# Varying a minibinder against an anti-sigma factor antagonist

The target was an anti-sigma factor antagonist from an unclassified member of the Acidobacteriota, possibly one domain of a larger protein.

Target sequence: MKVNIRQRGHATILDVDGQITFESTPGLRDHLLETLKQKDTVLVNLAQVAYMDSSGIATLVEGLKAAQSRKAHFGLFGLTKNTRSVLELVRLDKVFKIFENEDEAVRQLAAAVPKEPA

Starting minibinder, 67 residues: PSALERRLERLGVKDPREARRVIRRLGRRSRRELRAAGLSEEEVERKARRRVRILADLFGLEPDDDQ

Modelled complex:
């Protein structure tokens, strides 16, 4: 499994390539949590992930928790059939901000960039 | 609404009963997957409980040894 980290506008995008399983999730977890310590808008691109198990779900939940603690924006895009099915099975499809593609994710999350504290 | 109810509503979860069902589904799926990967029962339980706790914490629920 490989993770590529890039910027697009206000968003930091993690491009994940490969399977997300209990063997590979430590690498994803490290990248995700480190990114969320420093960036206010983080997206995970799952378009190249053909398989994700429950360890991947737990890792993404850790990311969401980290984002919430700092009031960062966190979202997913490009879900494949398997990754969508796994999220739906655990009813987390409504919990994450999920976009169909990168353009939509960036537009939506860039528009949702935190304003100054209200 | 209580703080727990507001948290669950923001997460798209109807109530604590649904949240616990979601957590149990994750636990069962995780154990099945880890057994299929050949991990010992001790490792299966340790890893599955960790994942369950992560999700329970997201939902704002207290730890539960049965999940």
């Amino acid at each position: 499994m490989k993770v590529n980290i890039r910027q697009r506008g206000h968003a930091t995008i993690l491009d994940v390539d490969g399977q997300i399983t209990f063997e590979s999730t430590p690498g994803l977890r490290d990248h995700l949590l480190e990114t969320l310590k420093q960036k206010d808008t983080v997206l995970v691109n799952l378009a190249q992930v053909a398989y994700m198990d429950s360890s991947g779900i737990a890792t993404l939940v850790e990311g969401l928790k980290a984002a919430q603690s700092r009031k960062a924006h966190f979202g997913l895009f490009g879900l494949t059939k398997n990754t969508r099915s796994v999220l739906e099975l655990v009813r987390l499809d409504k919990v994450f901000k999920i976009f169909e593609n990168e353009d939509e994710a960036v537009r939506q999350l860039a528009a949702a960039v935190p304003k100054e504290p209200a | 609404p209580s703080a727990l109810e507001r948290r669950l509503e923001r997460l798209g979860v109807k109530d604590p009963r649904e949240a616990r069902r979601v957590i149990r589904r994750l636990g069962r799926r995780s154990r099945r997957e880890l057994r299929a990967a050949g991990l010992s029962e001790e490792e299966v339980e340790r890893k599955a409980r960790r994942r369950v706790r992560i999700l329970a914490d997201l939902f704002g629920l207290e730890p539960d040894d049965d999940q």

The site was a largely helical face of the target, with nonpolar I57, V61, L64 and V86 and, in the loops, F22, D53, R91 and L92. The binder met it mainly through helices 2 and 3. All structures and changes in binding were computed, not measured. Each variant was built on and compared with the best design at that point, called the parent sequence.

## 1. R25L/K47R

It seemed that R25L/K47R, placed in the starting design, favored predicted binding. In binder helix 2, R25 had only grazed target L89, whereas leucine settled against V90 and R91. In helix 3, K47 had lacked a steady contact, and arginine just reached target F22. Binder R21 also came to rest against R91. The new nonpolar contact at 25 was a plausible cause, though the swaps were not separated. Both were carried forward.

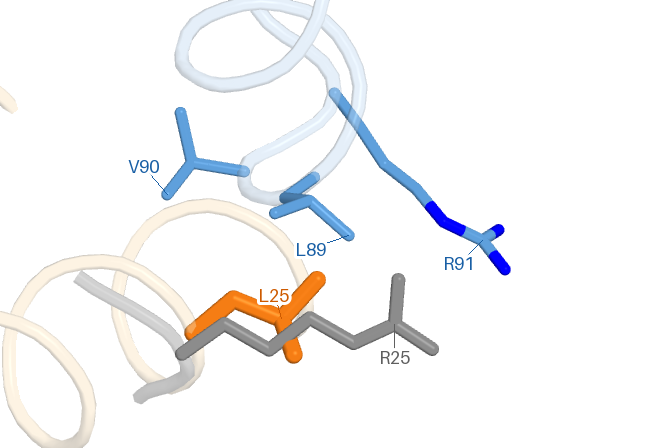
R25L beside target L89, V90 and R91, with the old side chain gray, the new one orange and target residues blue. Here and below, any dashes link polar atoms that lie close in one sampled model; the text follows the consensus of the predictions, so the two can differ.

## 2. P16V/R21I

Evaluated P16V/R21I. This binder was predicted to bind more strongly than the parent sequence. Binder position 16, in helix 2, had no lasting target contact before or after. R21 had held its positive charge near target R91, which isoleucine only brushed. Relief of that repulsion may have helped, although a contribution from V16 could not be excluded. Both swaps entered the parent sequence.

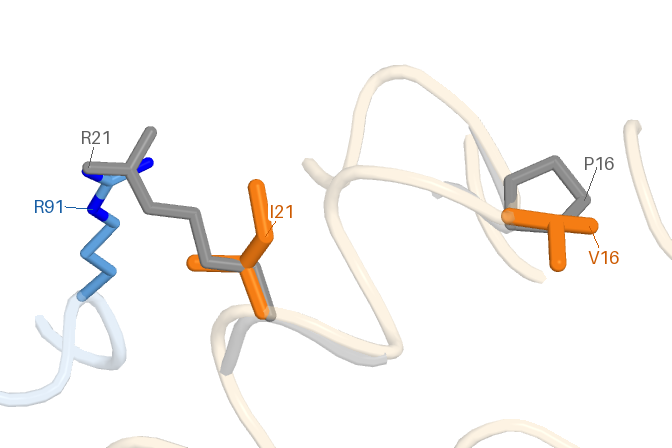
R21I and P16V, shown with target R91.

## 3. I54V

Under I54V, the computed affinity barely moved. Both side chains lay against target V61 and E62 from binder helix 3, suggesting that isoleucine's extra carbon added little. The parent sequence kept I54.

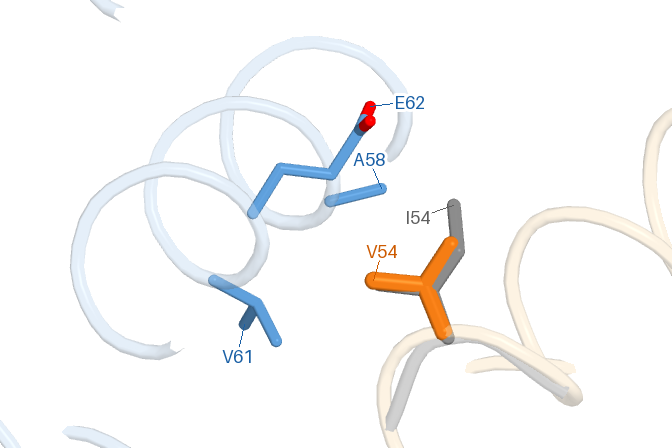
I54V with target A58, V61 and E62.

## 4. L25F/E33H

L25F/E33H appeared highly unfavorable to predicted binding. Binder L25 had covered target V90 and R91. E33, also in helix 2, had hydrogen-bonded to the side chain and backbone of target S54, despite the like charge of D53 nearby. The variant could not be placed reliably on the target, so its contacts were unknown. Crowding at 25 or loss of those bonds could have been responsible. The pair was dropped.

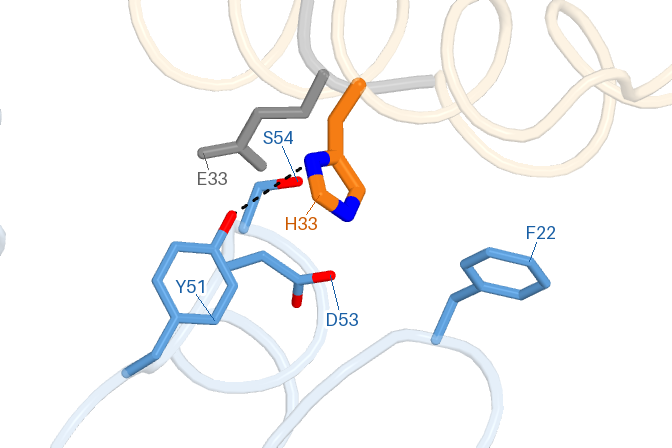
E33H with target F22, Y51, D53 and S54.

## 5. L25A

Evaluated L25A. The modelled binding was weaker than that of the parent sequence. Alanine still met target V90 but lost leucine's contact with R91. This single swap showed that leucine mattered, probably by covering more nonpolar surface, including the hydrocarbon stem of R91. L25 stayed.

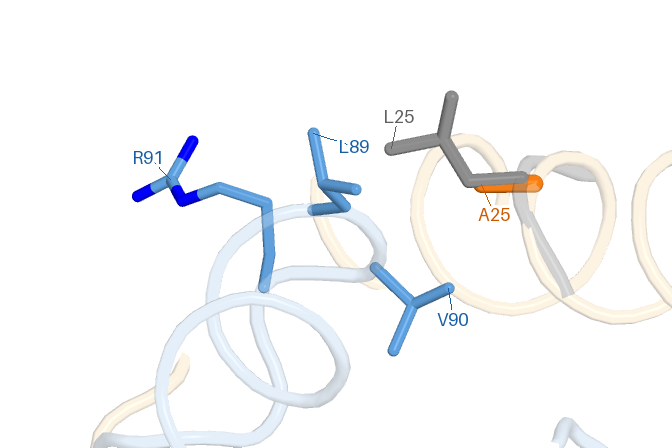
L25A with target L89, V90 and R91.

## 6. R50P

Under R50P, the predicted affinity held about level. Binder R50, in helix 3, had formed a salt bridge with target E62 while sitting near the positive target R29. Proline engaged neither, so the lost attraction and repulsion may have cancelled. The swap was not kept.

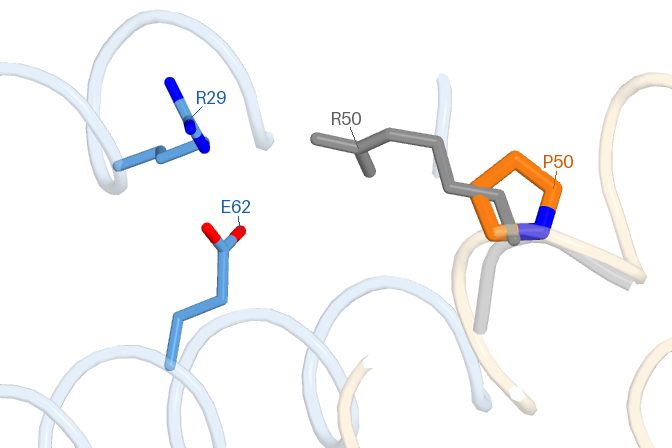
R50P with target R29 and E62.

## 7. L25S/L55F

In the parent sequence, L25S/L55F seemed unfavorable to computed binding. Serine scarcely reached target V90 and left R91. In binder helix 3, L55 had met target V61 and L92, whereas phenylalanine lay against I57, A58 and V61. Elsewhere, binder E18 gained a salt bridge to target R91, while binder L58 lost target L64 and other contacts shifted. Shortening position 25 could have sufficed, as with alanine, so the effect of F55 remained unresolved. Neither swap was retained.

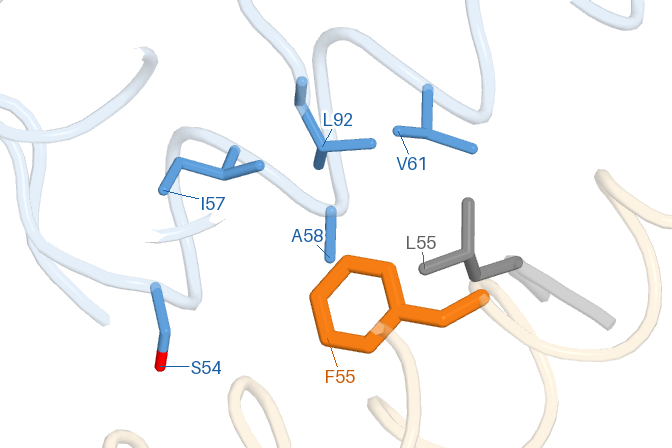
L55F with target S54, I57, A58, V61 and L92.

## 8. I21V

Evaluated I21V. This binder was expected to bind about as strongly as the parent sequence. Valine, like isoleucine, only skimmed target R91, consistent with a peripheral position where either uncharged side chain would serve. I21 remained.

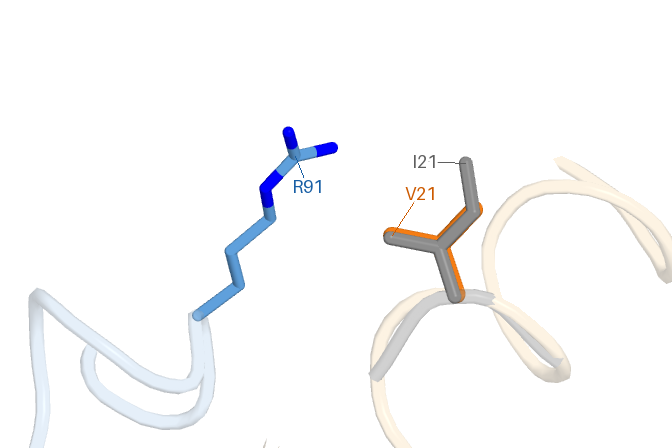
I21V with target R91.

## 9. S30N/L34F

Under S30N/L34F, the modelled affinity fell sharply. Both positions lay in binder helix 2. Asparagine kept serine's hydrogen bond to target S54 and added one involving the backbone, while phenylalanine met target F22 as leucine had. Binder R51 lost its bond to S54 and its contact with S55. The larger side chains may have crowded this region, but the contacts did not explain so large a drop. The pair was discarded.

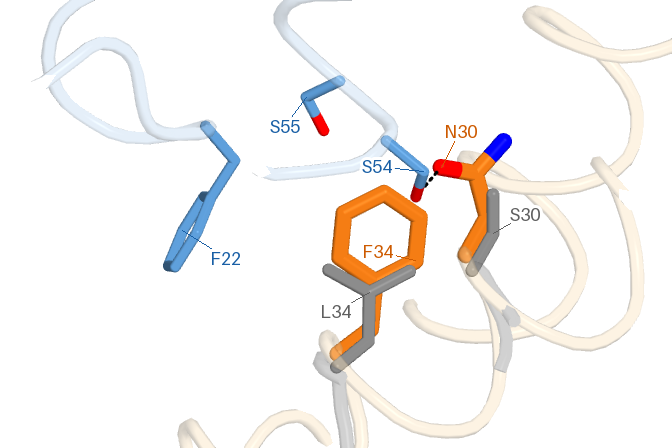
S30N and L34F with target F22, S54 and S55.

## 10. L11V/R51E

It seemed that L11V/R51E was inconsequential for predicted binding. In binder helix 1, L11 had glanced off target L64, Q68, K94 and V95, and valine kept all but L64. In helix 3, glutamate preserved R51's contacts with target S55 and A58 but hydrogen-bonded to S55 instead of S54. Binder S30 also lost its bond to S54. Unless the swaps offset each other, positive charge at 51 was dispensable. The parent sequence was unchanged.

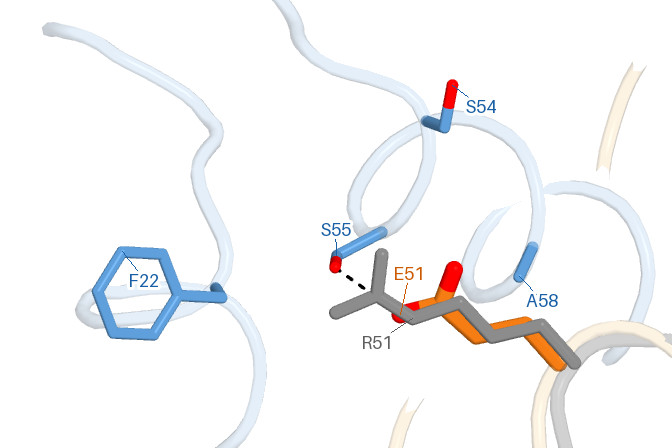
R51E with target F22, S54, S55 and A58.

## 11. R47M

Evaluated R47M. Its computed binding roughly matched that of the parent sequence. Methionine lay more fully against target F22 than arginine had, perhaps adding little because binder L34, A37 and L39 already surrounded that ring. R47 was kept.

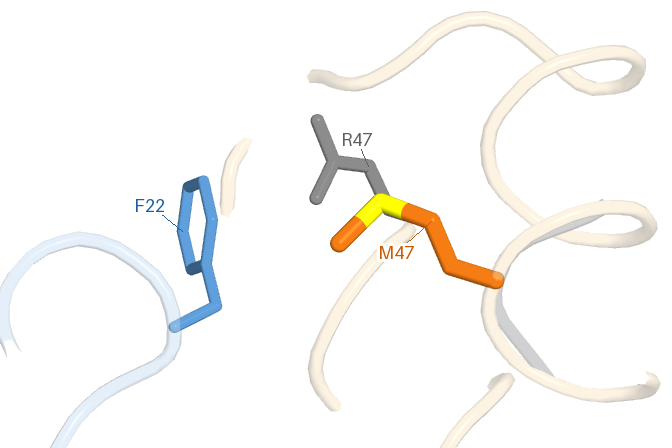
R47M with target F22.

## 12. V22W/R29Y

Under V22W/R29Y, the predicted affinity moved downward. In binder helix 2, tryptophan traded V22's contact with target L92 for R91 and V95. Tyrosine kept binder R29's contact with target V86 and added S54, L89 and V90. Meanwhile, binder L26 lost target S54 and I57, and binder A37 lost target F22. One or both bulky rings may have propped the helix away from the target. Neither was adopted.

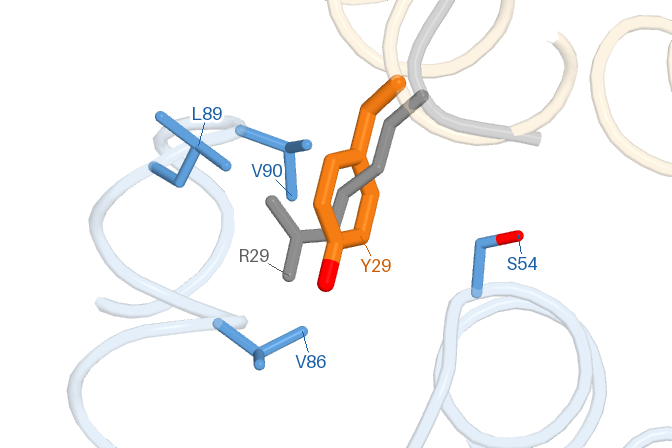
Binder R29Y with target S54, V86, L89 and V90.

## 13. L34E

L34E appeared strongly unfavorable to modelled binding. Leucine had rested against target F22, whereas glutamate found no stable partner. Binder R51 also lost target S54, S55 and A58, and new contacts from binder I21 to target R91 and binder L26 to target V90 did not compensate. A charged group was probably a poor replacement for nonpolar cover beside an aromatic ring. L34 stayed.

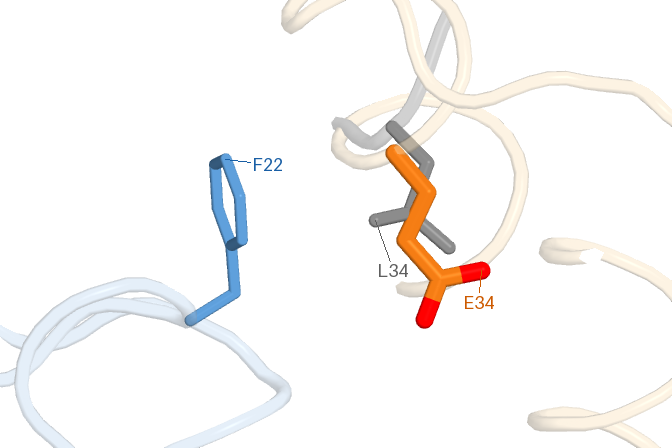
L34E with target F22.

## 14. R51Y

Evaluated R51Y. This binder was predicted to bind more strongly than the parent sequence. Tyrosine kept arginine's contacts with target S55 and A58, although both position 51 and binder S30 lost their hydrogen bonds to target S54. The contacts alone did not explain the gain. A flat, uncharged ring may have covered these small residues better than arginine or glutamate. The swap was carried forward.

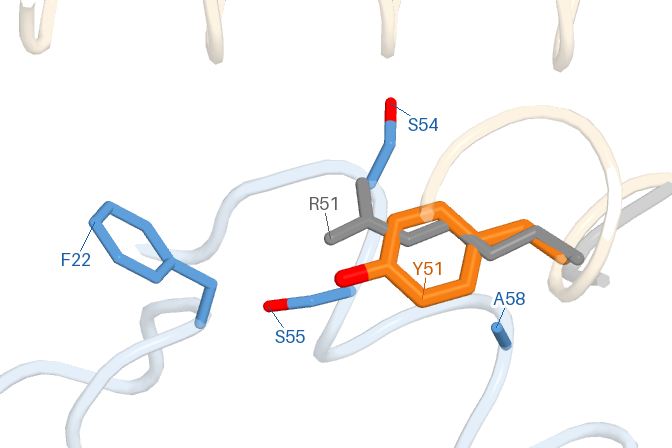
Binder R51Y with target F22, S54, S55 and A58.

## 15. V13I/L58F

Under V13I/L58F, the expected affinity hardly changed. In a binder loop, isoleucine firmed up V13's faint contact with target V95. In helix 3, phenylalanine kept L58's contacts with target V61, L64 and K65 and added Q68 and V95. Binder I54 gained target A58, but binder D57 lost its salt bridge to K65, possibly cancelling the added packing. The parent sequence stood.

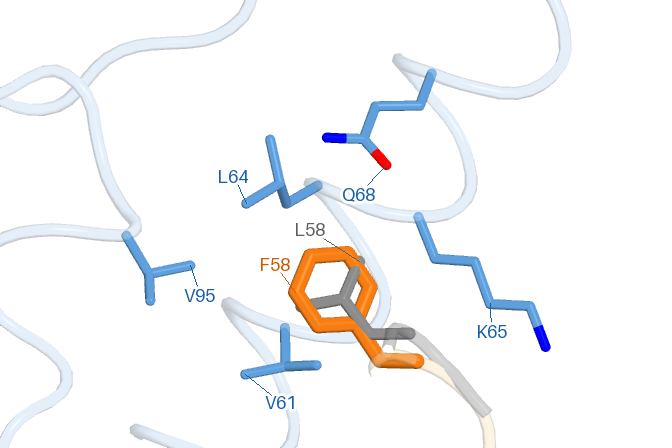
L58F with target V61, L64, K65, Q68 and V95.

## 16. V13Y/L25Y

V13Y/L25Y seemed unfavorable to predicted binding. Where V13 had only grazed target V95, tyrosine lay against V95 and R91 and hydrogen-bonded to the R91 backbone. Binder Y25 kept target V90 but exchanged R91 for L89. Binder L11 gained firmer contact with V95, while binder V22 lost target L92 and binder E33 lost its packing against target S54. Added bulk may again have displaced helix 2, though neither swap was isolated. The pair was not kept.

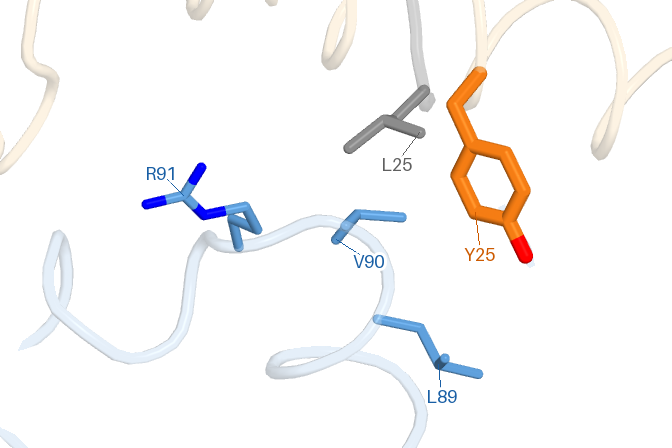
L25Y with target L89, V90 and R91.

## The best design and what the target favored

Variant 14 was the best overall, carrying P16V/R21I/R25L/K47R/R51Y. It was predicted to bind far better than the starting design, with a confidently modelled interface.

Final sequence: PSALERRLERLGVKDVREARIVIRLLGRRSRRELRAAGLSEEEVERRARRYVRILADLFGLEPDDDQ

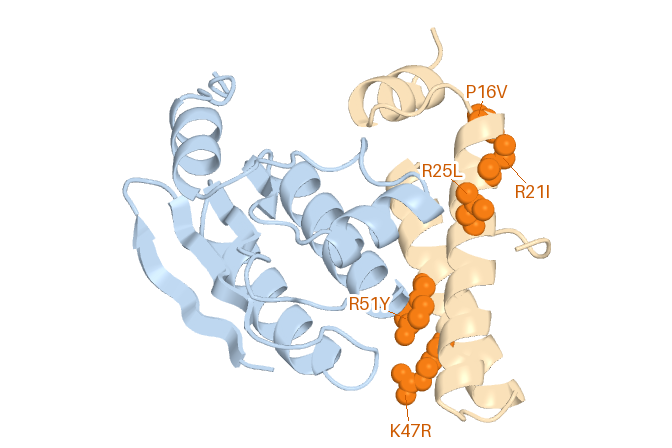
The final complex, with the target pale blue, the binder pale orange and side chains that differ from the start as orange spheres.

The predictions favored moderate-sized nonpolar side chains along binder helix 2. The clearest cases were L25 against target V90 and R91, and L34 against target F22. Binder V22 and L26 covered target L92 and I57, and binder E33 supplied hydrogen bonds to target S54, though none of these three was tested alone. In helix 3, tyrosine was favored at 51, over target S55 and A58. Binder I54 (or valine), L55 and L58 surrounded target V61, with binder D57 pairing with target K65.

The predictions argued against charge at binder position 34, a very small residue at 25 and, less certainly, positive charge at 21 beside target R91. Every variant that put an aromatic residue into helix 2 fared worse, although each carried two swaps. Extra contacts there tended to come at the expense of existing ones, so the models favored a close fit over added bulk.